# Side-chain substitutions in a minibinder against THEM4

The target is the acyl-coenzyme A thioesterase THEM4 from Mycobacteriaceae.

Target sequence: MSTWTLPEGLEAVSRGPGAPASGAALNPGWPRRFSSPGPEEDLWGTRFYAGDGASVTGQFEVLPELEGGPGVIHGGVMAAIFDELQGVLGIVTQLIAVTAHLEVDYRRPIPVGATVHLTSAVEGRSGRKLYTTASARIDGELVASSQGIFVIIDPDAHYGDGASRALGISP

Starting binder: EYHPDGSAKNFRPMKVIVDVKAELDVKTKIFRYTLTFYREKNGKLVEIAILTLTWKDGKLYVEAKFNPENLKD

Computed backbone of the complex, before any changes:
């Protein structure tokens, strides 16, 4: 087991100014994201929605193209979905951050054809570090979970001039 | 090649640490995730897999390398 545990004394993180309303579909400023790649989005795309607090929900269908082993999702695809899910918390908090640490706990097989329901939240912050969690459920039963640490950045300083506008963030 | 989630019969619950590198070329719309997976074994983190997920032209491409010795208990 990793030594990563949720620290005590984290500062609460709220929804940011200008965050989409609770329940709104999240539309990051990029033309595509890994889980929603274009005209066939409904077949194998992931949908994310703003939650009530510093949180998001989502869902996806395990299409055959996402298969890793026979009949089940590829573990790497699930990890990428968890990374994206926890990353879009930046839209709700208005704190753009990059992944510094990601843990995934694969608990049960995730069958092709299943509908996977996703939840994620910021548990708190310490300085520039956001501590996040995520869960994946099928029919209410936990099949995988994740913990993350994301480091808040200034997109223009890290990616160059114009990055804030490309991500939909005012400088 | 083998990975921890072969089939439902071969499934093993596992906790992993994932090192994530995400790259997006906004002009070509090629998106790439490079995921390096580690597990704890004998008090040390050991690399068990490297996966490269590439999104190109509406299709997902997966390249995987596993270290099966580090998957054994």
């Amino acid at each position: 087991m990793s030594t990563w545990t949720l620290p005590e004394g984290l500062e609460a993180v709220s929804r940011g100014p200008g965050a989409p309303a609770s329940g709104a579909a999240l539309n990051p400023g990029w033309p595509r994201r890994f889980s929603s790649p274009g005209p066939e989005e409904d077949l194998w795309g992931t949908r994310f929605y703003a939650g009530d607090g510093a949180s998001v929900t989502g869902q996806f269908e395990v299409l055959p193209e996402l298969e890793g082993g026979p009949g089940v999702i590829h573990g790497g695809v699930m990890a990428a979905i968890f990374d994206e899910l926890q990353g879009v918390l930046g839209i709700v908090t208005q704190l753009i951050a990059v992944t510094a640490h990601l843990e995934v706990d694969y608990r049960r097989p995730i069958p092709v054809g299943a509908t996977v329901h996703l939840t994620s939240a910021v548990e708190g912050r310490s300085g520039r570090k956001l501590y996040t969690t995520a869960s994946a459920r099928i029919d209410g039963e936990l099949v995988a979970s994740s913990q993350g640490i994301f480091v808040i950045i200034d997109p223009d300083a890290h990616y160059g001039d114009g990055a804030s506008r490309a991500l939909g963030i005012s400088p | 090649e083998y990975h921890p989630d072969g089939s439902a019969k071969n499934f093993r619950p596992m906790k992993v640490i994932v090192d994530v590198k995400a790259e997006l070329d906004v002009k070509t719309k090629i998106f790439r995730y490079t995921l390096t997976f580690y597990r704890e074994k004998n008090g040390k983190l050991v690399e068990i897999a490297i996966l490269t997920l590439t999104w190109k032209d509406g299709k997902l491409y997966v390249e995987a390398k596993f270290n099966p010795e580090n998957l054994k208990d």

All structures and binding effects here are computed predictions, not measurements.

## 1. What do proline 13 to phenylalanine and glutamate 40 to asparagine do?

In the starting binder, our first incumbent, loop residue Pro13 grazes target Tyr106 and Arg107. Glu40, on strand 2, has no consistent partner.

Result: The pair is predicted to be neutral and is not kept. Phe13 lies against target Asp105 and Arg107, charged neighbors that may offer a hydrophobic ring little. Asn40 stays unengaged.

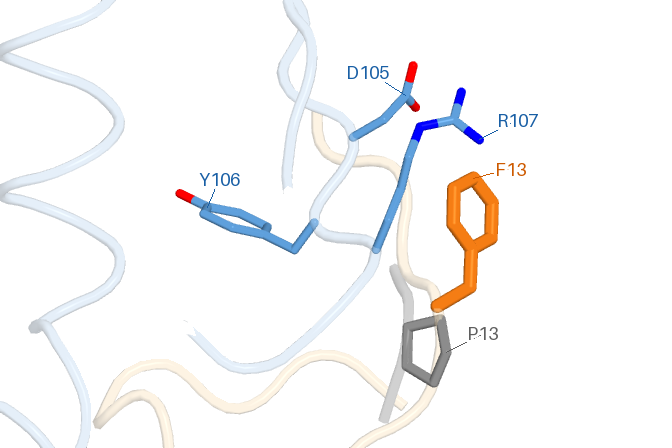
Proline 13 (gray) to phenylalanine (orange), with target Asp105, Tyr106 and Arg107 in blue. Each close-up shows one of several predicted models, with close polar atoms joined by dashes; the text counts only contacts that most of the models share.

## 2. How does serine 7 to lysine fare?

The binder's Ser7 sits in a loop against target Pro70.

Result: Predicted affinity holds level, and the incumbent stays. Lys7 only brushes that proline and finds no acidic partner.

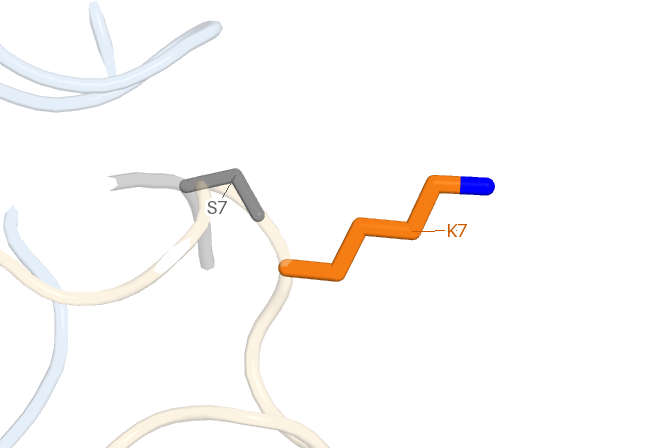
Serine 7 to lysine, with the old binder overlaid on the new pose.

## 3. What about valine 18 to serine with lysine 29 to leucine?

Val18, on binder strand 1, meets target Leu102 through both packing and backbone hydrogen bonding. Lys29, on strand 2, makes no lasting contact.

Result: The variant is predicted to weaken binding and is discarded. It cannot be placed reliably on the target. Losing valine's hydrophobic, strand-favoring side chain is a plausible cause, but neither substitution is tested alone.

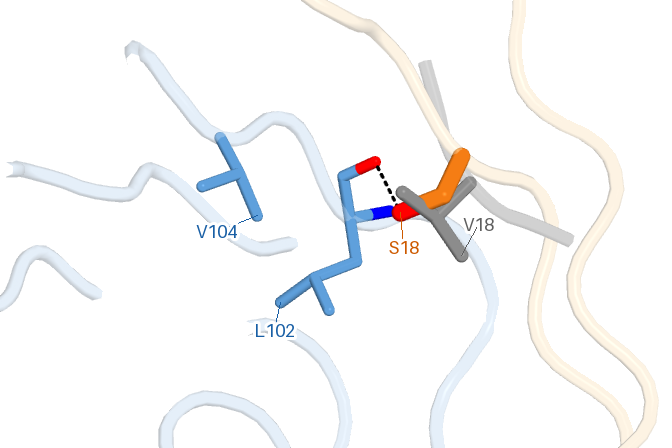
Valine 18 to serine, with target Leu102 and Val104.

## 4. Does valine 16 to leucine matter?

Also on binder strand 1, Val16 touches target Val104 and Tyr106, pairing backbones with the former.

Result: The predicted effect is neutral, so valine remains. The binder shifts, but Leu16 preserves the backbone pairing and tyrosine contact, which may be sufficient.

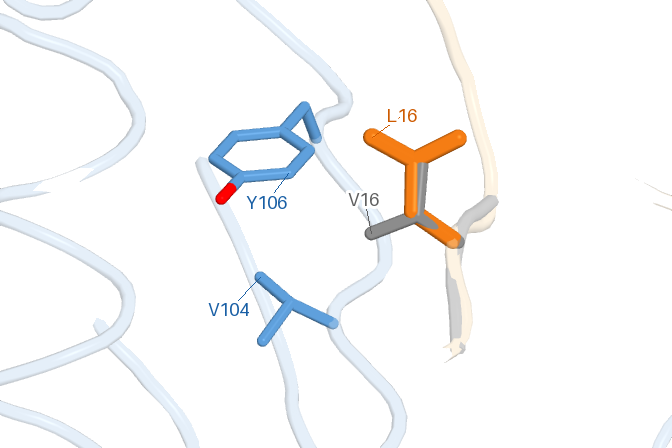
Valine 16 to leucine, beside target Val104 and Tyr106.

## 5. What follows from valine 26 to leucine?

Binder loop residue Val26 rests on target Trp30.

Result: Predicted affinity is about the same, and the incumbent stands. Leu26 has no stable contact, suggesting that the tryptophan interaction contributes little.

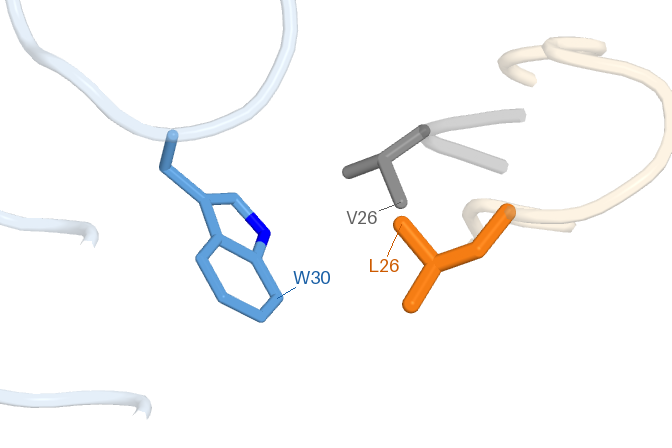
Valine 26 to leucine, with target Trp30.

## 6. What does valine 20 to tyrosine do?

Val20, on binder strand 1, nestles among target Asp83, Thr99 and Leu102.

Result: The substitution is predicted to be deleterious and is dropped. No dependable binding arrangement emerges, so the cause is uncertain, though tyrosine may be too bulky here.

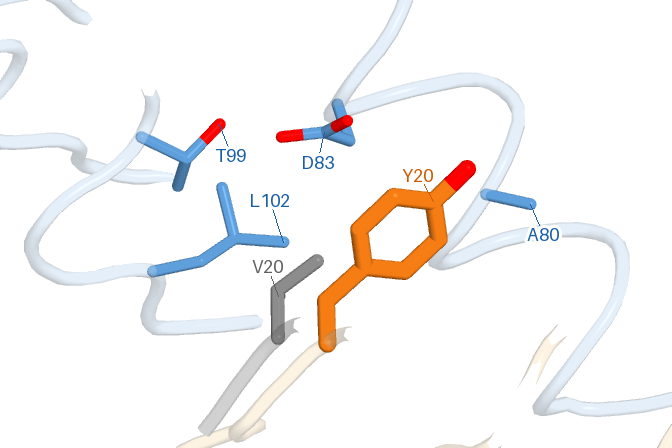
Valine 20 to tyrosine, with target Ala80, Asp83, Thr99 and Leu102.

## 7. How does tyrosine 33 to tryptophan compare?

On binder strand 2, Tyr33 contacts target helix residues Ala80 and Asp83, hydrogen bonding to the aspartate.

Result: Predicted binding is essentially unchanged, and tyrosine stays. The binder repositions, putting Trp33 against target Leu43, Trp44 and Ala80. New hydrophobic packing may offset the lost hydrogen bond.

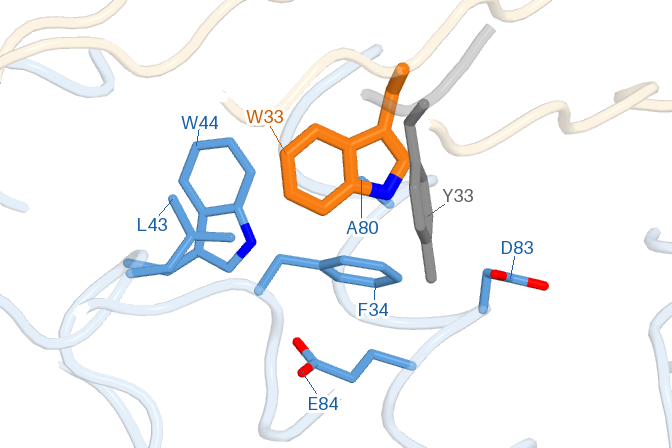
Tyrosine 33 to tryptophan, with target residues including Leu43, Trp44, Ala80 and Asp83.

## 8. Does glutamate 40 to aspartate matter?

This shortens the binder's Glu40, which lacks a regular target partner.

Result: The variant is predicted to be neutral and is set aside. Asp40 is equally unengaged and carries the same charge, which probably explains the tie.

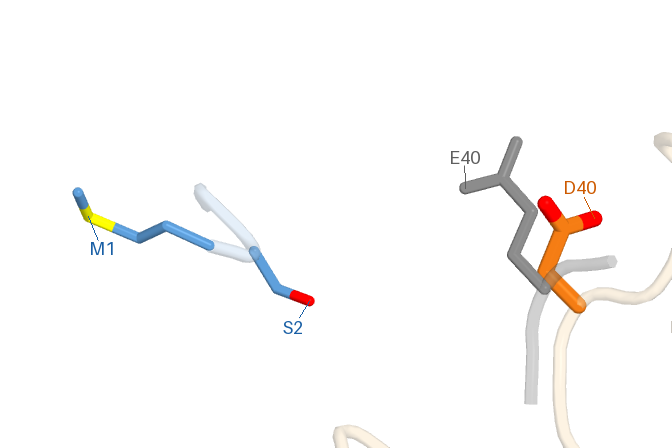
Glutamate 40 to aspartate, with target Met1 and Ser2.

## 9. What about proline 4 to phenylalanine?

Pro4 occupies a loop near the binder's N terminus, without consistently touching the target.

Result: Predicted affinity is higher, making this the incumbent. Phe4 settles against target Gly75 and Tyr106, where glycine's exposed backbone and an aromatic neighbor plausibly suit a flat ring. Among other gains, binder Lys15 forms a salt bridge with target Asp105, although that also appears in neutral variant 1.

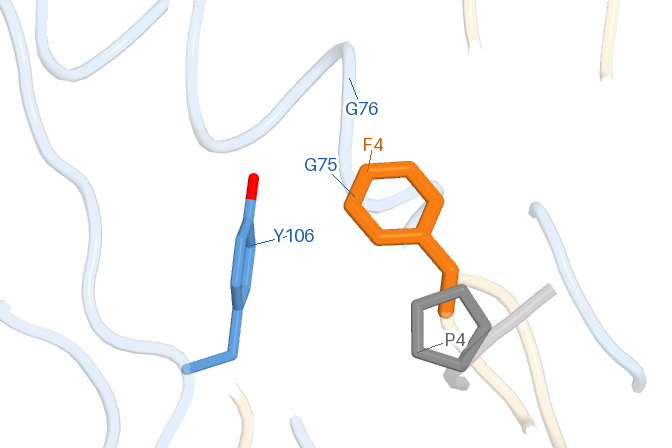
Proline 4 to phenylalanine, with target Gly75, Gly76 and Tyr106.

## 10. How does phenylalanine 66 to aspartate fare?

In the incumbent, Phe66 on strand 4 leans on target His74.

Result: The substitution is predicted to be beneficial and is carried forward. Asp66 hydrogen bonds to the histidine, which binder Phe4 now also touches. The polar imidazole ring probably favors a carboxylate partner over packing alone.

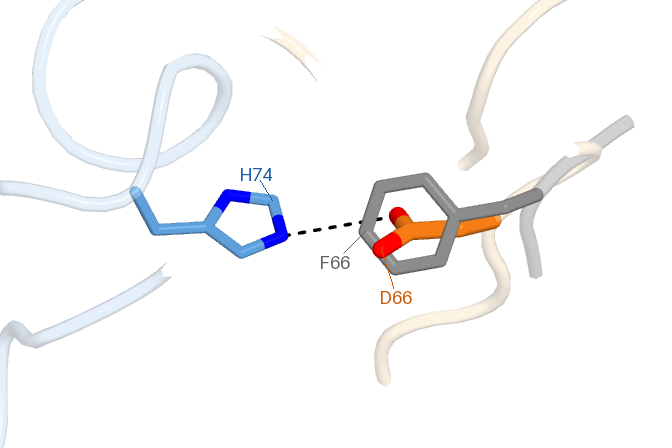
Phenylalanine 66 to aspartate, beside target His74.

## 11. What does valine 26 to arginine do?

By now, the binder's Val26 lies against target Gly162 and Ala163.

Result: Predicted affinity hardly moves, so valine is retained. Arg26 merely skims target Tyr159 and Gly160, and binder Leu24 loses its helix contacts. As with leucine earlier, the outcome suggests that little depends on position 26.

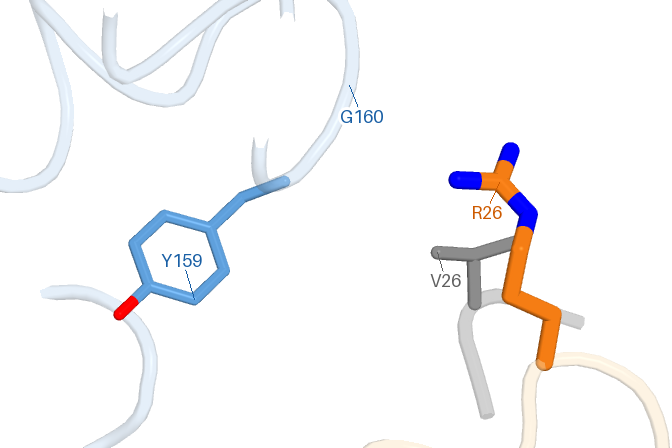
Valine 26 to arginine near target Tyr159 and Gly160, with the old binder overlaid on the new pose.

## 12. What follows from tyrosine 33 to lysine with leucine 45 to asparagine?

Binder Tyr33 now touches target Phe34 and still hydrogen bonds to Asp83. Leu45, on binder strand 3, contacts target Met1.

Result: The pair is predicted to strengthen binding greatly, and the variant becomes the incumbent. Lys33 forms salt bridges with target Asp83 and Glu84, while Asn45 has no steady partner. Binder Leu53 moves from target Phe34 to Ala80, and binder Phe31 and Leu60 reach target Tyr159 and Trp44, respectively. Complementing the acidic pair, as uncharged tyrosine and tryptophan cannot, is a likely explanation, but the two substitutions' contributions cannot be separated.

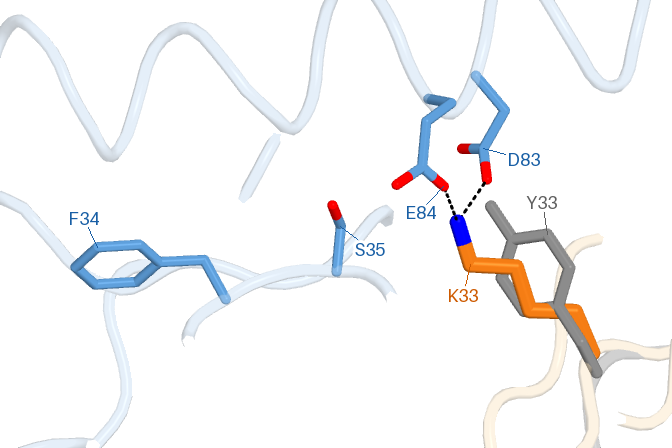
Tyrosine 33 to lysine, with target Phe34, Ser35, Asp83 and Glu84.

## 13. Does aspartate 5 to glycine matter?

Binder loop residue Asp5 makes only glancing contact with target Val72, Ile73, Gly75 and Tyr106.

Result: Predicted affinity is higher, and glycine is adopted. Gly5 itself scarcely meets the target, but its neighbor Phe4 gains a backbone hydrogen bond with target Gly75. Binder His3 and Ser7 also reach target Pro70 and Gly69, respectively. Glycine's backbone freedom probably lets the loop fit more closely.

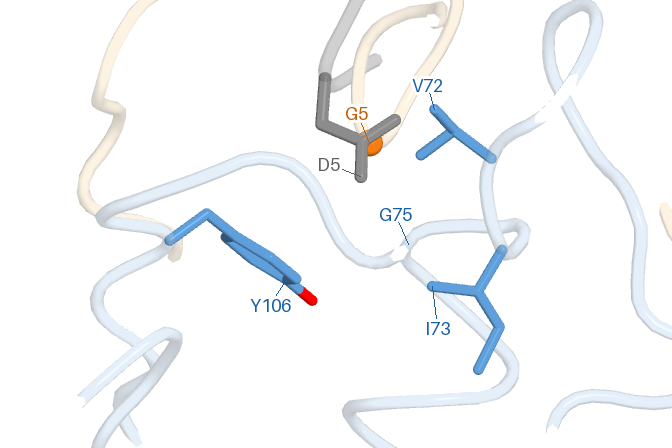
Aspartate 5 to glycine, with target Val72, Ile73, Gly75 and Tyr106.

## 14. How does phenylalanine 31 to isoleucine compare?

Phe31, on binder strand 2, contacts target Phe34 and Tyr159.

Result: The swap is predicted to be neutral and is not adopted. Ile31 keeps target Phe34 and trades Tyr159 for the target's Pro31, apparently an even exchange of packing.

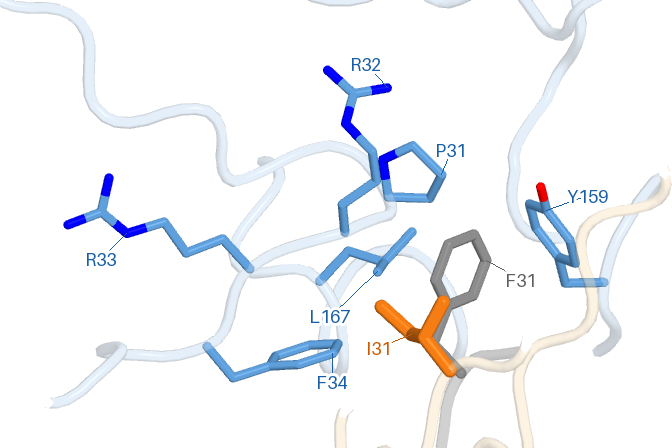
Phenylalanine 31 to isoleucine, with target residues including Pro31, Phe34 and Tyr159.

## 15. What about leucine 24 to tyrosine?

Leu24, on binder strand 1, lies along target helix residues Tyr159, Ala163 and Leu167.

Result: With predicted affinity similar, the incumbent stays. Tyr24 keeps these contacts and adds target Ala166, but binder Lys29 loses that alanine, perhaps canceling any gain.

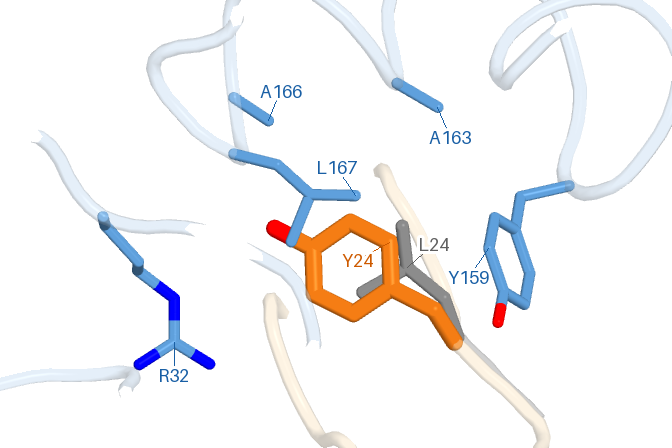
Leucine 24 to tyrosine, with target residues including Tyr159, Ala163, Ala166 and Leu167.

## 16. What does leucine 35 to phenylalanine do?

On binder strand 2, Leu35 touches target Ala80.

Result: The predicted effect is neutral, and leucine remains. Phe35 additionally reaches target Asp83, whose charge probably gains little from a nonpolar ring.

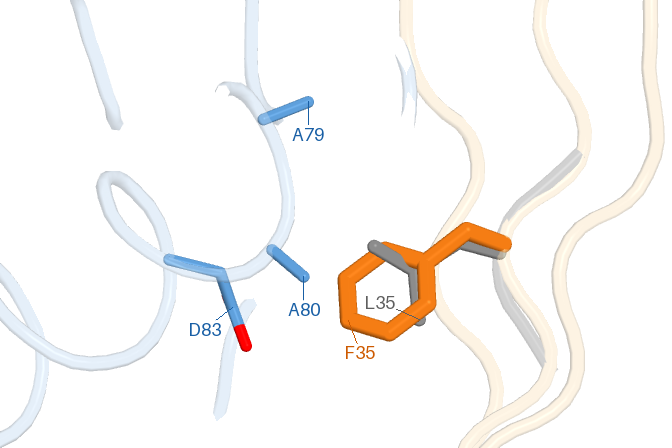
Leucine 35 to phenylalanine, with target Ala79, Ala80 and Asp83.

## What this target wants from a binder

The best design is variant 13, with predicted affinity far higher than the start. It carries the substituted residues Phe4, Gly5, Lys33, Asn45 and Asp66.

Final binder: EYHFGGSAKNFRPMKVIVDVKAELDVKTKIFRKTLTFYREKNGKNVEIAILTLTWKDGKLYVEAKDNPENLKD

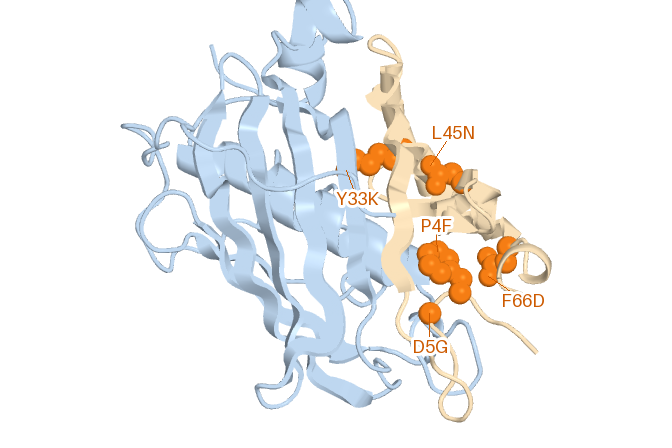
The final complex, with the target pale blue, the binder pale orange and side chains differing from the start as orange spheres.

The predictions favor a binder strand whose positions 14, 16 and 18 pair backbones with target Tyr106, Val104 and Leu102. Modest hydrophobic side chains suit this strand: valine or leucine at 16, and valine at 18 and 20. They disfavor tyrosine at 20, and serine at 18 combined with leucine at 29.

Around target His74 and Gly75, they favor an aromatic ring at binder position 4, glycine at 5 and a hydrogen-bond acceptor at 66. Opposite target Asp83 and Glu84, they point to a positive charge at 33, tested only alongside binder Asn45. Extra bulk at binder positions 24, 26, 33 or 35 brings no predicted advantage.